# Side-chain replacements in a nanobody against a phosphopantetheine-binding protein

The target is a phosphopantetheine-binding protein from Nocardia terpenica, possibly a single domain of it.

Target sequence: MTAEPSPRQEPSAPSRSELLAMVADQLGRAPSELDPEANLLTEGLESLQMLRLVTRWRRSGLNVSFSVLAREQSVVAWERHLRAVAEESAS

Starting nanobody, numbered sequentially along the chain: QVQLQESGGGLVQAGGSLRLSCAASGSISNLLVVGWYRQAPGKQRELVAHSILGDITNYADSVKGRFTISRDNAKNTVYLQMNSLKPEDTAVYYCNAYEWRSPTVLAQYWGQGTQVTVSS

In silico complex, binder last:
């Protein structure tokens, strides 16, 4: 059996479930209570919480665009953007 | 560097209105998030409203429908229109803004505050 690779230099986007957990934690809810398509602004996500997540992802090597996230505030839209920027970093 | 200065506070009767202003000494066009916090005596500072990218707004549940945040980029000023004021809105109101100084460094700016007192 081969060992799993060690991705020390490649930034990886959070999975759908990891992203739901991160956002739900900011909102003080269980991830199962959060609709991936719901508007996060309406769900009560504050701008500072969003800025902190963007900063965290940027520090992990993802070239996250705050403008893109701010204009489409849902877990589904954020997952799409994070995945796209992770693929760009790999090239 | 951005310096923020609030004005427009004062004493007002319950049900009344006030308009707060936050003048910036530098350009606000690069401030992605600008907003208002308030702090009542003995309480922690709490979010009132944020303006994101100039056209996205977020409000605390306690002020929705009564308060409106807006920006005037030409005047480098952010406003908070406060209607239907209640005694529980009594607090010092602070202007707040964020910008990235670099892709991974978030800068935060605060004004000195303006007192709003709502009497019954």
């Amino acid at each position: 059996m081969t060992a799993e690779p060690s991705p020390r230099q490649e930034p990886s986007a959070p999975s759908r479930s990891e992203l739901l957990a991160m956002v739900a934690d900011q909102l003080g809810r269980a991830p199962s209570e959060l609709d991936p398509e719901a508007n996060l602004l309406t769900e009560g996500l504050e701008s500072l919480q969003m800025l902190r997540l963007v900063t965290r992802w940027r520090r992990s090597g993802l070239n996250v665009s705050f403008s893109v996230l701010a204009r489409e505030q849902s877990v589904v839209a954020w997952e799409r953007h994070l995945r796209a920027v992770a693929e760009e970093s790999a090239s | 560097q951005v310096q923020l200065q609030e004005s427009g506070g004062g004493l007002v009767q319950a049900g009344g209105s006030l308009r707060l202003s936050c003048a910036a000494s530098g350009s606000i066009s690069n401030l992605l998030v600008v907003g208002w916090y308030r702090q009542a005596p003995g309480k922690q500072r709490e979010l009132v409203a944020h303006s994101i990218l100039g056209d996205i707004t977020n409000y605390a549940d306690s002020v929705k429908g009564r308060f409106t945040i807006s920006r005037d980029n030409a005047k480098n000023t952010v406003y908070l229109q406060m209607n239907s004021l209640k005694p529980e809105d009594t607090a010092v109101y602070y202007c707040n803004a964020y910008e990235w100084r670099s892709p991974t460094v978030l800068a935060q700016y605060w004004g000195q505050g303006t007192q709003v007192t709502v009497s019954s």

All structures and binding effects here are computed and would need experimental confirmation.

## 1. p.Ile52Val + p.Trp100Leu

The starting nanobody is our first working design. Its CDR2 residue Ile52 rests on target Phe66, while Trp100 in CDR3 covers target Leu51, Val54 and Arg58. If the binder takes on p.Ile52Val + p.Trp100Leu, its predicted engagement with the target is impaired.

No reliable binding arrangement emerges. Both replacements shrink hydrophobic side chains, which may leave gaps in the packing.

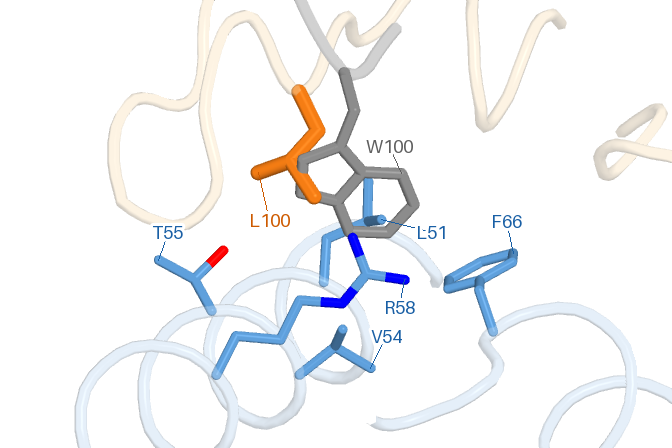
Binder p.Trp100Leu near target Leu51, Val54 and Arg58, with the old side chain gray, the new one orange and target residues blue. Throughout, dashed lines are the polar contacts of just the one model drawn; the text follows the consensus of the predictions, so the two can differ.

## 2. p.Asp55Glu + p.Trp100Arg

Binder Asp55 in CDR2 forms a salt bridge with target Arg71, and Trp100 lies against target Leu51, Val54 and Arg58. Once p.Asp55Glu + p.Trp100Arg is introduced, the nanobody is predicted to become a weaker binder.

The complex is again uncertain. Glutamate conserves the charge, so the likelier culprit is arginine, a cation placed on a partly hydrophobic patch beside target Arg58.

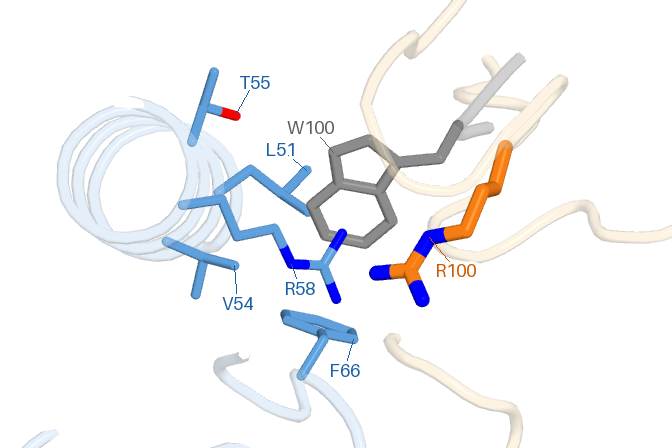
Binder p.Trp100Arg laid onto the starting pose, near target Leu51, Val54 and Arg58.

## 3. p.Tyr98Leu + p.Leu106Ile

In CDR3, Tyr98 touches target Leu48 and Leu51, and Leu106 touches target Leu51. Basically, p.Tyr98Leu + p.Leu106Ile pushes predicted binding upward, and this becomes the working design.

Leu98 adds target Ser47, while Ile106 adds target Leu48, Arg52 and Thr55. Binder Leu32 now reaches target Leu51, although binder His50 and Thr104 stop packing against target Ser47 and Arg58, respectively. The pair probably fits this leucine-rich helix more closely.

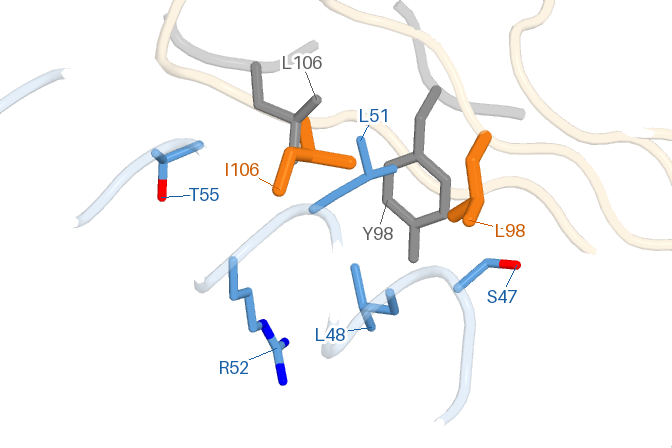
Binder p.Tyr98Leu + p.Leu106Ile with target Ser47, Leu48, Leu51, Arg52 and Thr55.

## 4. p.Leu32Thr + p.Gln108Trp

Leu32 in CDR1 spans target Leu51 and Phe66, whereas Gln108 in CDR3 only grazes target Leu48. Seemingly, this variant's modelled affinity is much lower than that of the working design.

Its position on the target is unresolved. Threonine may be too small and polar between two hydrophobic residues, or tryptophan may crowd the edge.

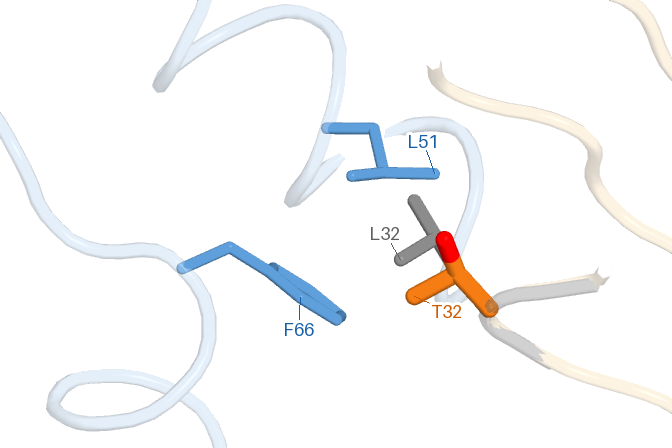
Binder p.Leu32Thr laid onto the working design's pose, beside target Leu51 and Phe66.

## 5. p.Ile56Trp + p.Asn58Phe

In CDR2, Ile56 sits against target Ala70 and Arg71, and Asn58 against target Leu41. Here is what p.Ile56Trp + p.Asn58Phe does to this binder: it sharply lowers predicted affinity.

No convincing complex forms. Aromatic rings add hydrophobic surface, but that helps only where there is room, and these may not fit.

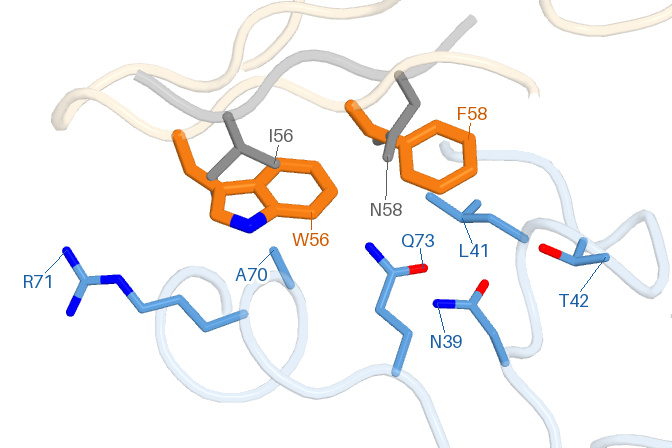
Binder p.Ile56Trp + p.Asn58Phe near target Leu41, Ala70 and Arg71.

## 6. p.Asp55Glu + p.Leu98Phe

Binder Asp55 pairs with target Arg71, and Leu98 contacts target Ser47, Leu48 and Leu51. If the binder takes on p.Asp55Glu + p.Leu98Phe, its engagement is expected to be enhanced. We carry both replacements forward.

Both new residues keep their partners. Binder Thr104 regains target Arg58, while Ile106 loses target Leu48 and Arg52. These contacts do not clearly explain the gain, though a phenyl ring may cover the leucines more fully.

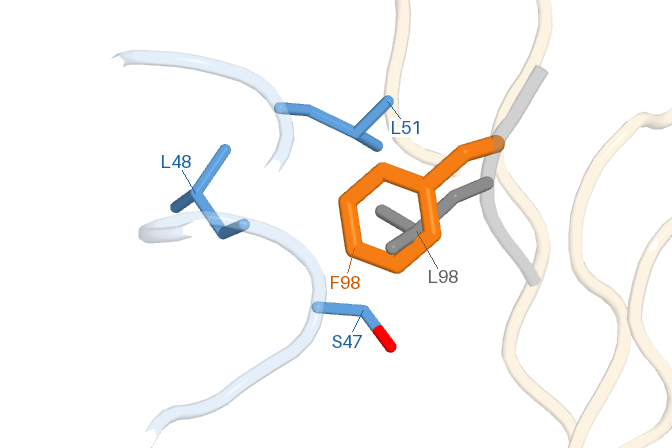
Binder p.Leu98Phe against target Ser47, Leu48 and Leu51.

## 7. p.Ile52Leu + p.Ile56Asn

Binder Ile52 now touches target Phe66 and Ala70, and Ile56 touches target Ala70 and Arg71. Once both replacements are introduced, the nanobody becomes a far weaker binder in the prediction.

Leu52 keeps the same partners. Asn56 trades packing for a hydrogen bond to the backbone of target Ala70, and binder Glu55 loses its salt bridge. One hydrogen bond seems poor compensation, since polar groups must shed water to form it.

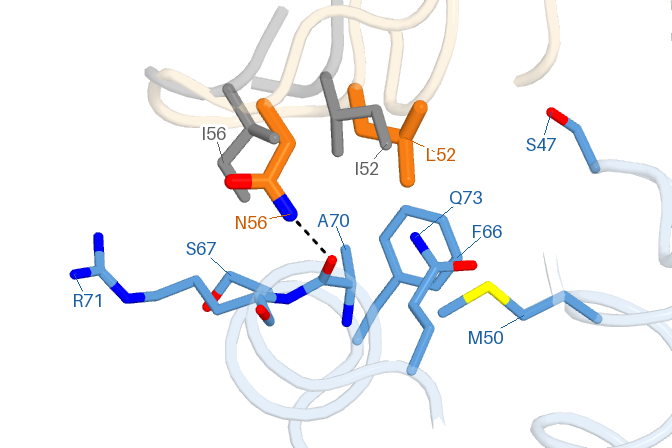
Binder p.Ile52Leu + p.Ile56Asn near target Phe66, Ala70 and Arg71.

## 8. p.Ser29Leu + p.Pro103Asp

Ser29 in CDR1 has no lasting target contact, while Pro103 in CDR3 makes a backbone hydrogen bond to target Arg58. Basically, p.Ser29Leu + p.Pro103Asp pushes computed binding steeply downward.

The binder has no dependable placement. Removing proline may loosen CDR3, or leucine may disturb CDR1.

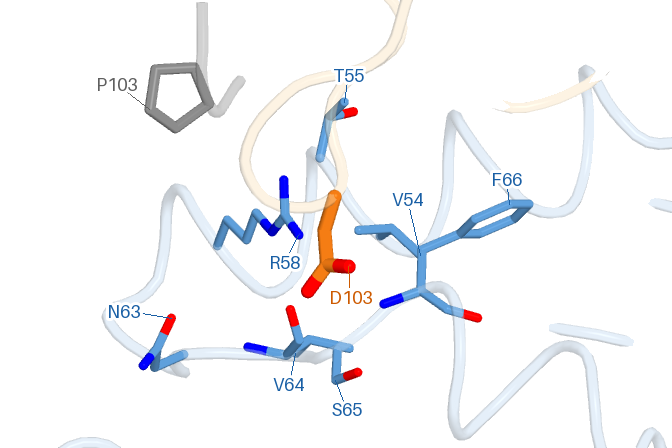
Binder p.Pro103Asp laid onto the working design's pose, near target Thr55 and Arg58.

## 9. p.Val105Ile + p.Ile106Leu

In CDR3, Val105 brushes target Thr55 and Arg59, and Ile106 packs against target Leu51 and Thr55. Seemingly, this variant's predicted affinity is far below that of the working design.

Ile105 makes no stable contact, and Leu106 retains only target Leu51. Leucine also touched only that residue in the starting design, suggesting that isoleucine's branching helps it reach target Thr55.

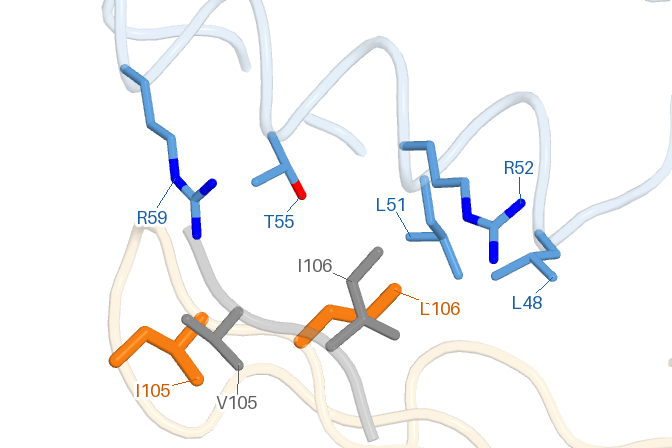
Binder p.Val105Ile + p.Ile106Leu near target Leu51, Thr55 and Arg59.

## 10. p.Leu53Gly + p.Thr104His

Leu53 in CDR2 leans on target Phe66 and Ser67. Binder Thr104 packs against target Arg58 and Arg59, with a backbone hydrogen bond to the latter. Here is what the pair does: it greatly reduces modelled affinity.

His104 preserves threonine's contacts, but Gly53 makes none that persist, and binder Ile106 loses target Thr55. Glycine plausibly costs both hydrophobic cover and loop rigidity.

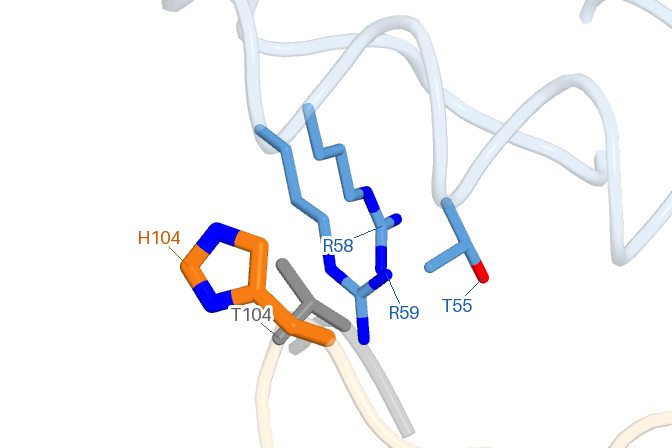
Binder p.Thr104His beside target Thr55, Arg58 and Arg59.

## 11. p.Phe98Leu + p.Pro103Asp

Binder Phe98 covers target Ser47, Leu48 and Leu51, and the Pro103 backbone bonds to target Arg58. If the binder takes on p.Phe98Leu + p.Pro103Asp, its predicted engagement is impaired.

Leu98 keeps its partners, and Asp103 forms a salt bridge with target Arg58, which binder Thr104 stops touching. Framework Tyr37 and Arg45 gain packing and a salt bridge, respectively, with target Glu46. These additions apparently cannot offset losing the aromatic ring, proline's rigidity, or both.

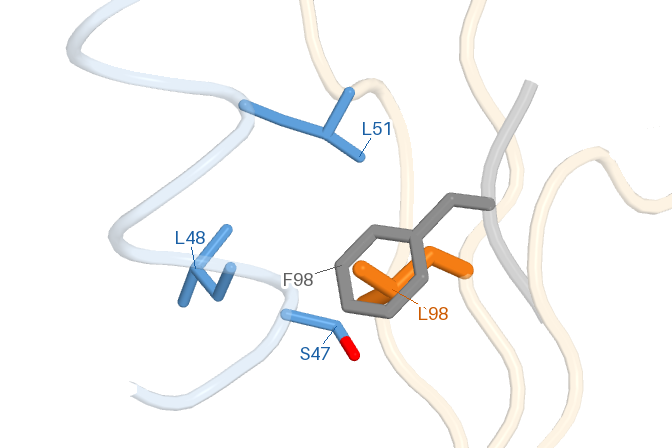
Binder p.Phe98Leu against target Ser47, Leu48 and Leu51.

## 12. p.Leu32Phe + p.Ile52Glu

Binder Leu32 and Ile52 share target Phe66, and also touch target Leu51 and Ala70, respectively. Once p.Leu32Phe + p.Ile52Glu is introduced, the nanobody is expected to bind much more weakly.

No trustworthy complex results. Burying a carboxylate against nonpolar residues is usually costly, and the larger ring may add crowding.

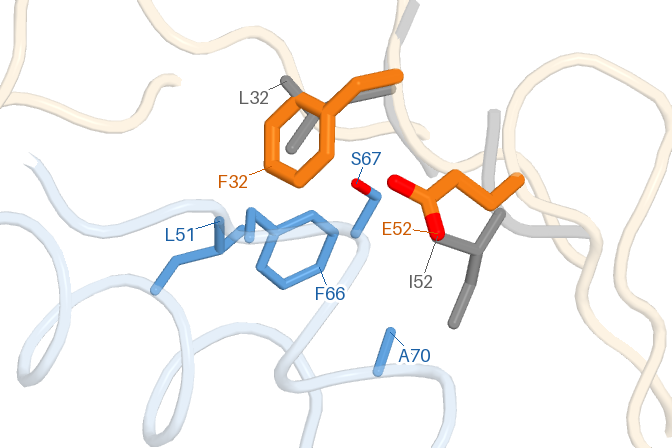
Binder p.Leu32Phe + p.Ile52Glu laid onto the working design's pose, near target Leu51, Phe66 and Ala70.

## 13. p.Thr104Asp + p.Ile106His

Binder Thr104 lies along target Arg58 and Arg59, and Ile106 along target Leu51 and Thr55. Basically, p.Thr104Asp + p.Ile106His drives predicted binding far downward.

The docking is uncertain. Aspartate looks complementary to the arginines, but it may pack poorly there, and histidine puts a polar ring against target Leu51.

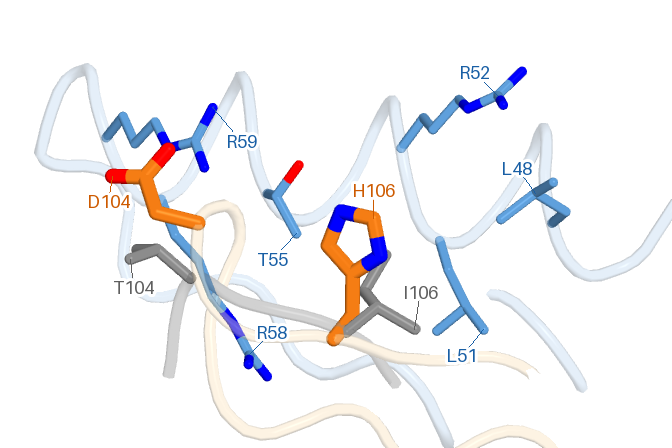
Binder p.Thr104Asp + p.Ile106His laid onto the working design's pose, near target Leu51, Thr55, Arg58 and Arg59.

## 14. p.Thr104Ser + p.Val105Pro

Binder Thr104 contacts target Arg58 and Arg59, while Val105 only skims target Thr55 and Arg59. Seemingly, this variant's computed affinity is much lower than the working design's.

No arrangement is well supported. Serine lacks threonine's methyl group, and proline restricts the backbone, possibly reshaping the tip of CDR3.

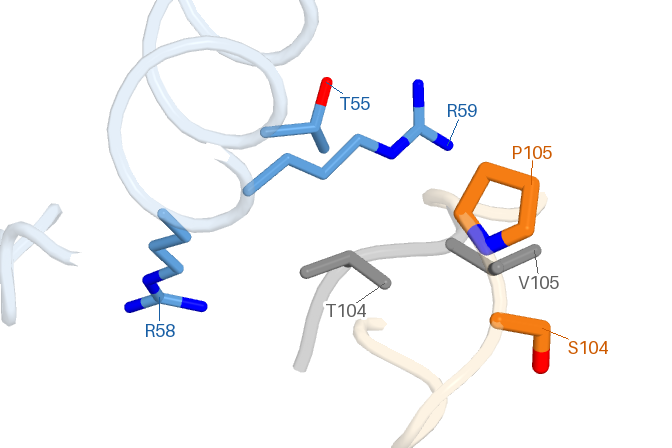
Binder p.Thr104Ser + p.Val105Pro laid onto the working design's pose, near target Thr55, Arg58 and Arg59.

## 15. p.Ile56Tyr + p.Val105Asp

Binder Ile56 rests on target Ala70 and Arg71, and Val105 lightly touches target Thr55 and Arg59. Here is what these replacements do: they cut predicted affinity substantially.

Tyr56 keeps only target Arg71, binder Glu55 loses its salt bridge, and Asp105 finds no steady partner. Together with variants 5 and 7, this suggests that position 56 suits a compact aliphatic side chain.

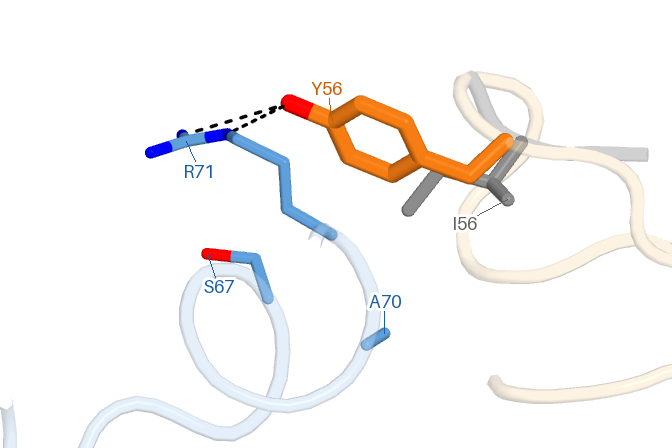
Binder p.Ile56Tyr near target Ser67, Ala70 and Arg71.

## 16. p.Leu32Pro + p.Glu55Pro

Binder Leu32 touches target Leu51 and Phe66, and Glu55 pairs with target Arg71. If the binder takes on p.Leu32Pro + p.Glu55Pro, its modelled engagement is severely impaired.

Pro32 keeps both partners, but Pro55 has no lasting contact. Binder Leu53 loses target Ser67, and Phe98 loses target Ser47. These wider losses suggest that the prolines distort the loops.

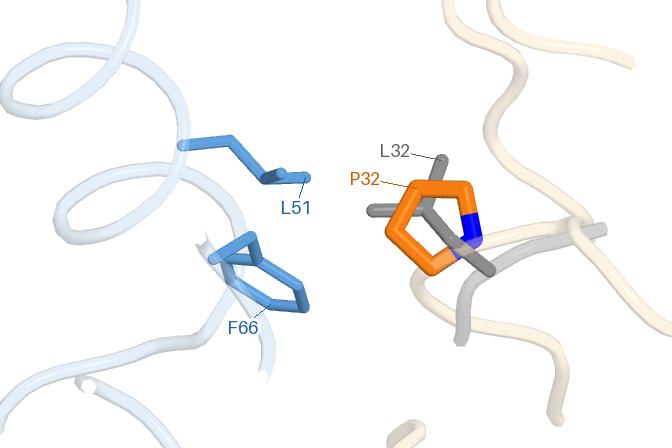
Binder p.Leu32Pro beside target Leu51 and Phe66.

## 17. p.Glu55Asp + p.Trp100Phe

Binder Glu55 forms its salt bridge with target Arg71, and Trp100 covers target Leu51, Val54, Thr55 and Arg58. Once p.Glu55Asp + p.Trp100Phe is introduced, the nanobody is predicted to become a tighter binder. This is the new working design.

Phe100 keeps all those partners except target Val54, and Asp55 has no steady contact. Binder Leu53 exchanges packing on target Ser67 for a backbone hydrogen bond, Gly54 makes one to target Arg71, and Ile56 gains target Ser67. The salt bridge thus appears dispensable, perhaps because CDR2 settles differently. Neither replacement can be credited alone.

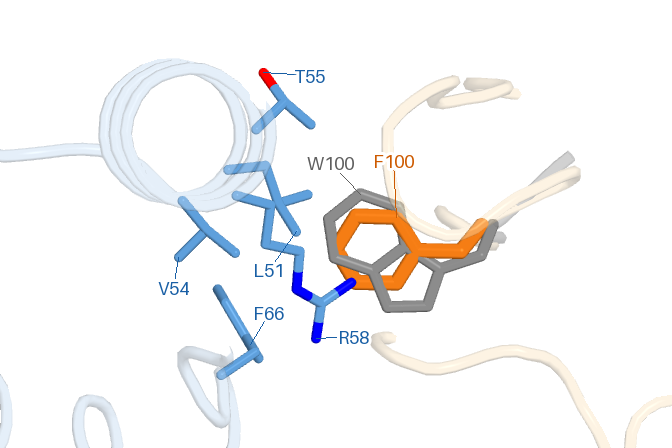
Binder p.Trp100Phe near target Leu51, Val54, Thr55 and Arg58.

## 18. p.Gly54Asp + p.Pro103Gln

Binder Gly54 and Pro103 make backbone hydrogen bonds to target Arg71 and Arg58, respectively. Basically, p.Gly54Asp + p.Pro103Gln pushes expected binding downward, so the working design stays.

Gln103 keeps its bond and adds packing on target Arg58, but Asp54 has no stable partner. Binder Leu53 returns to packing on target Phe66 and Ser67, losing its hydrogen bond. Binder Ile56 leaves target Ser67, while Val33 gains target Ser47. Glycine may permit a CDR2 turn that aspartate disfavors.

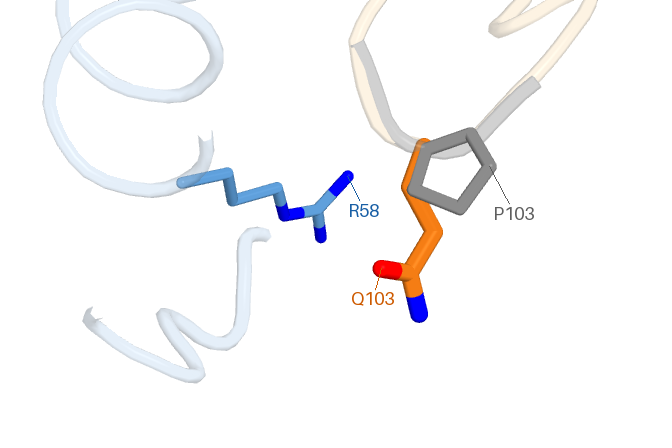
Binder p.Pro103Gln beside target Arg58.

## What this target wants from a binder

Variant 17 is the best design overall, with a confidently modelled interface and far better predicted binding than the start. Its net replacements are p.Tyr98Phe + p.Trp100Phe + p.Leu106Ile.

Final sequence: QVQLQESGGGLVQAGGSLRLSCAASGSISNLLVVGWYRQAPGKQRELVAHSILGDITNYADSVKGRFTISRDNAKNTVYLQMNSLKPEDTAVYYCNAFEFRSPTVIAQYWGQGTQVTVSS

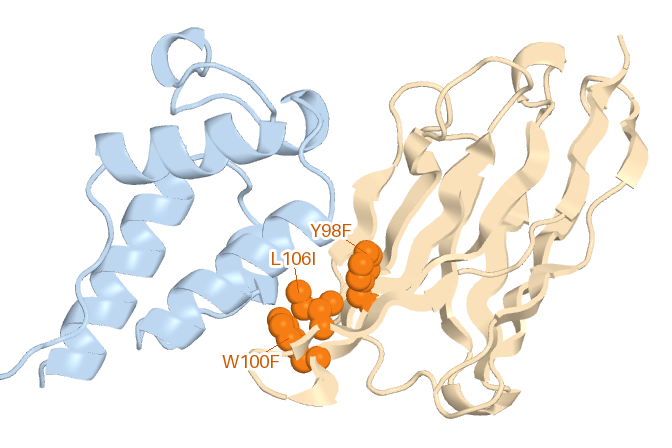
The final complex, with the target pale blue, the binder pale orange and side chains that differ from the start as orange spheres.

The predictions favor hydrophobic cover of the helix around target Leu51, using phenylalanine at binder positions 98 and 100 and isoleucine at 106. Binder Leu32, Val33 and Ile52 cover target Phe66, compact Ile56 meets target Ser67, Ala70 and Arg71, and Asn58 touches target Leu41.

They also favor keeping binder Leu53, Gly54 and Pro103, whose backbones bond to target Ser67, Arg71 and Arg58, and Thr104 against target Arg58 and Arg59. Although this surface is rich in arginine, the best design needs no salt bridge.

The predictions disfavor polar or charged residues at the hydrophobic positions, large rings at binder position 56, new loop prolines, and acids placed simply to meet an arginine. Because every variant pairs two replacements, each single-position preference remains an inference.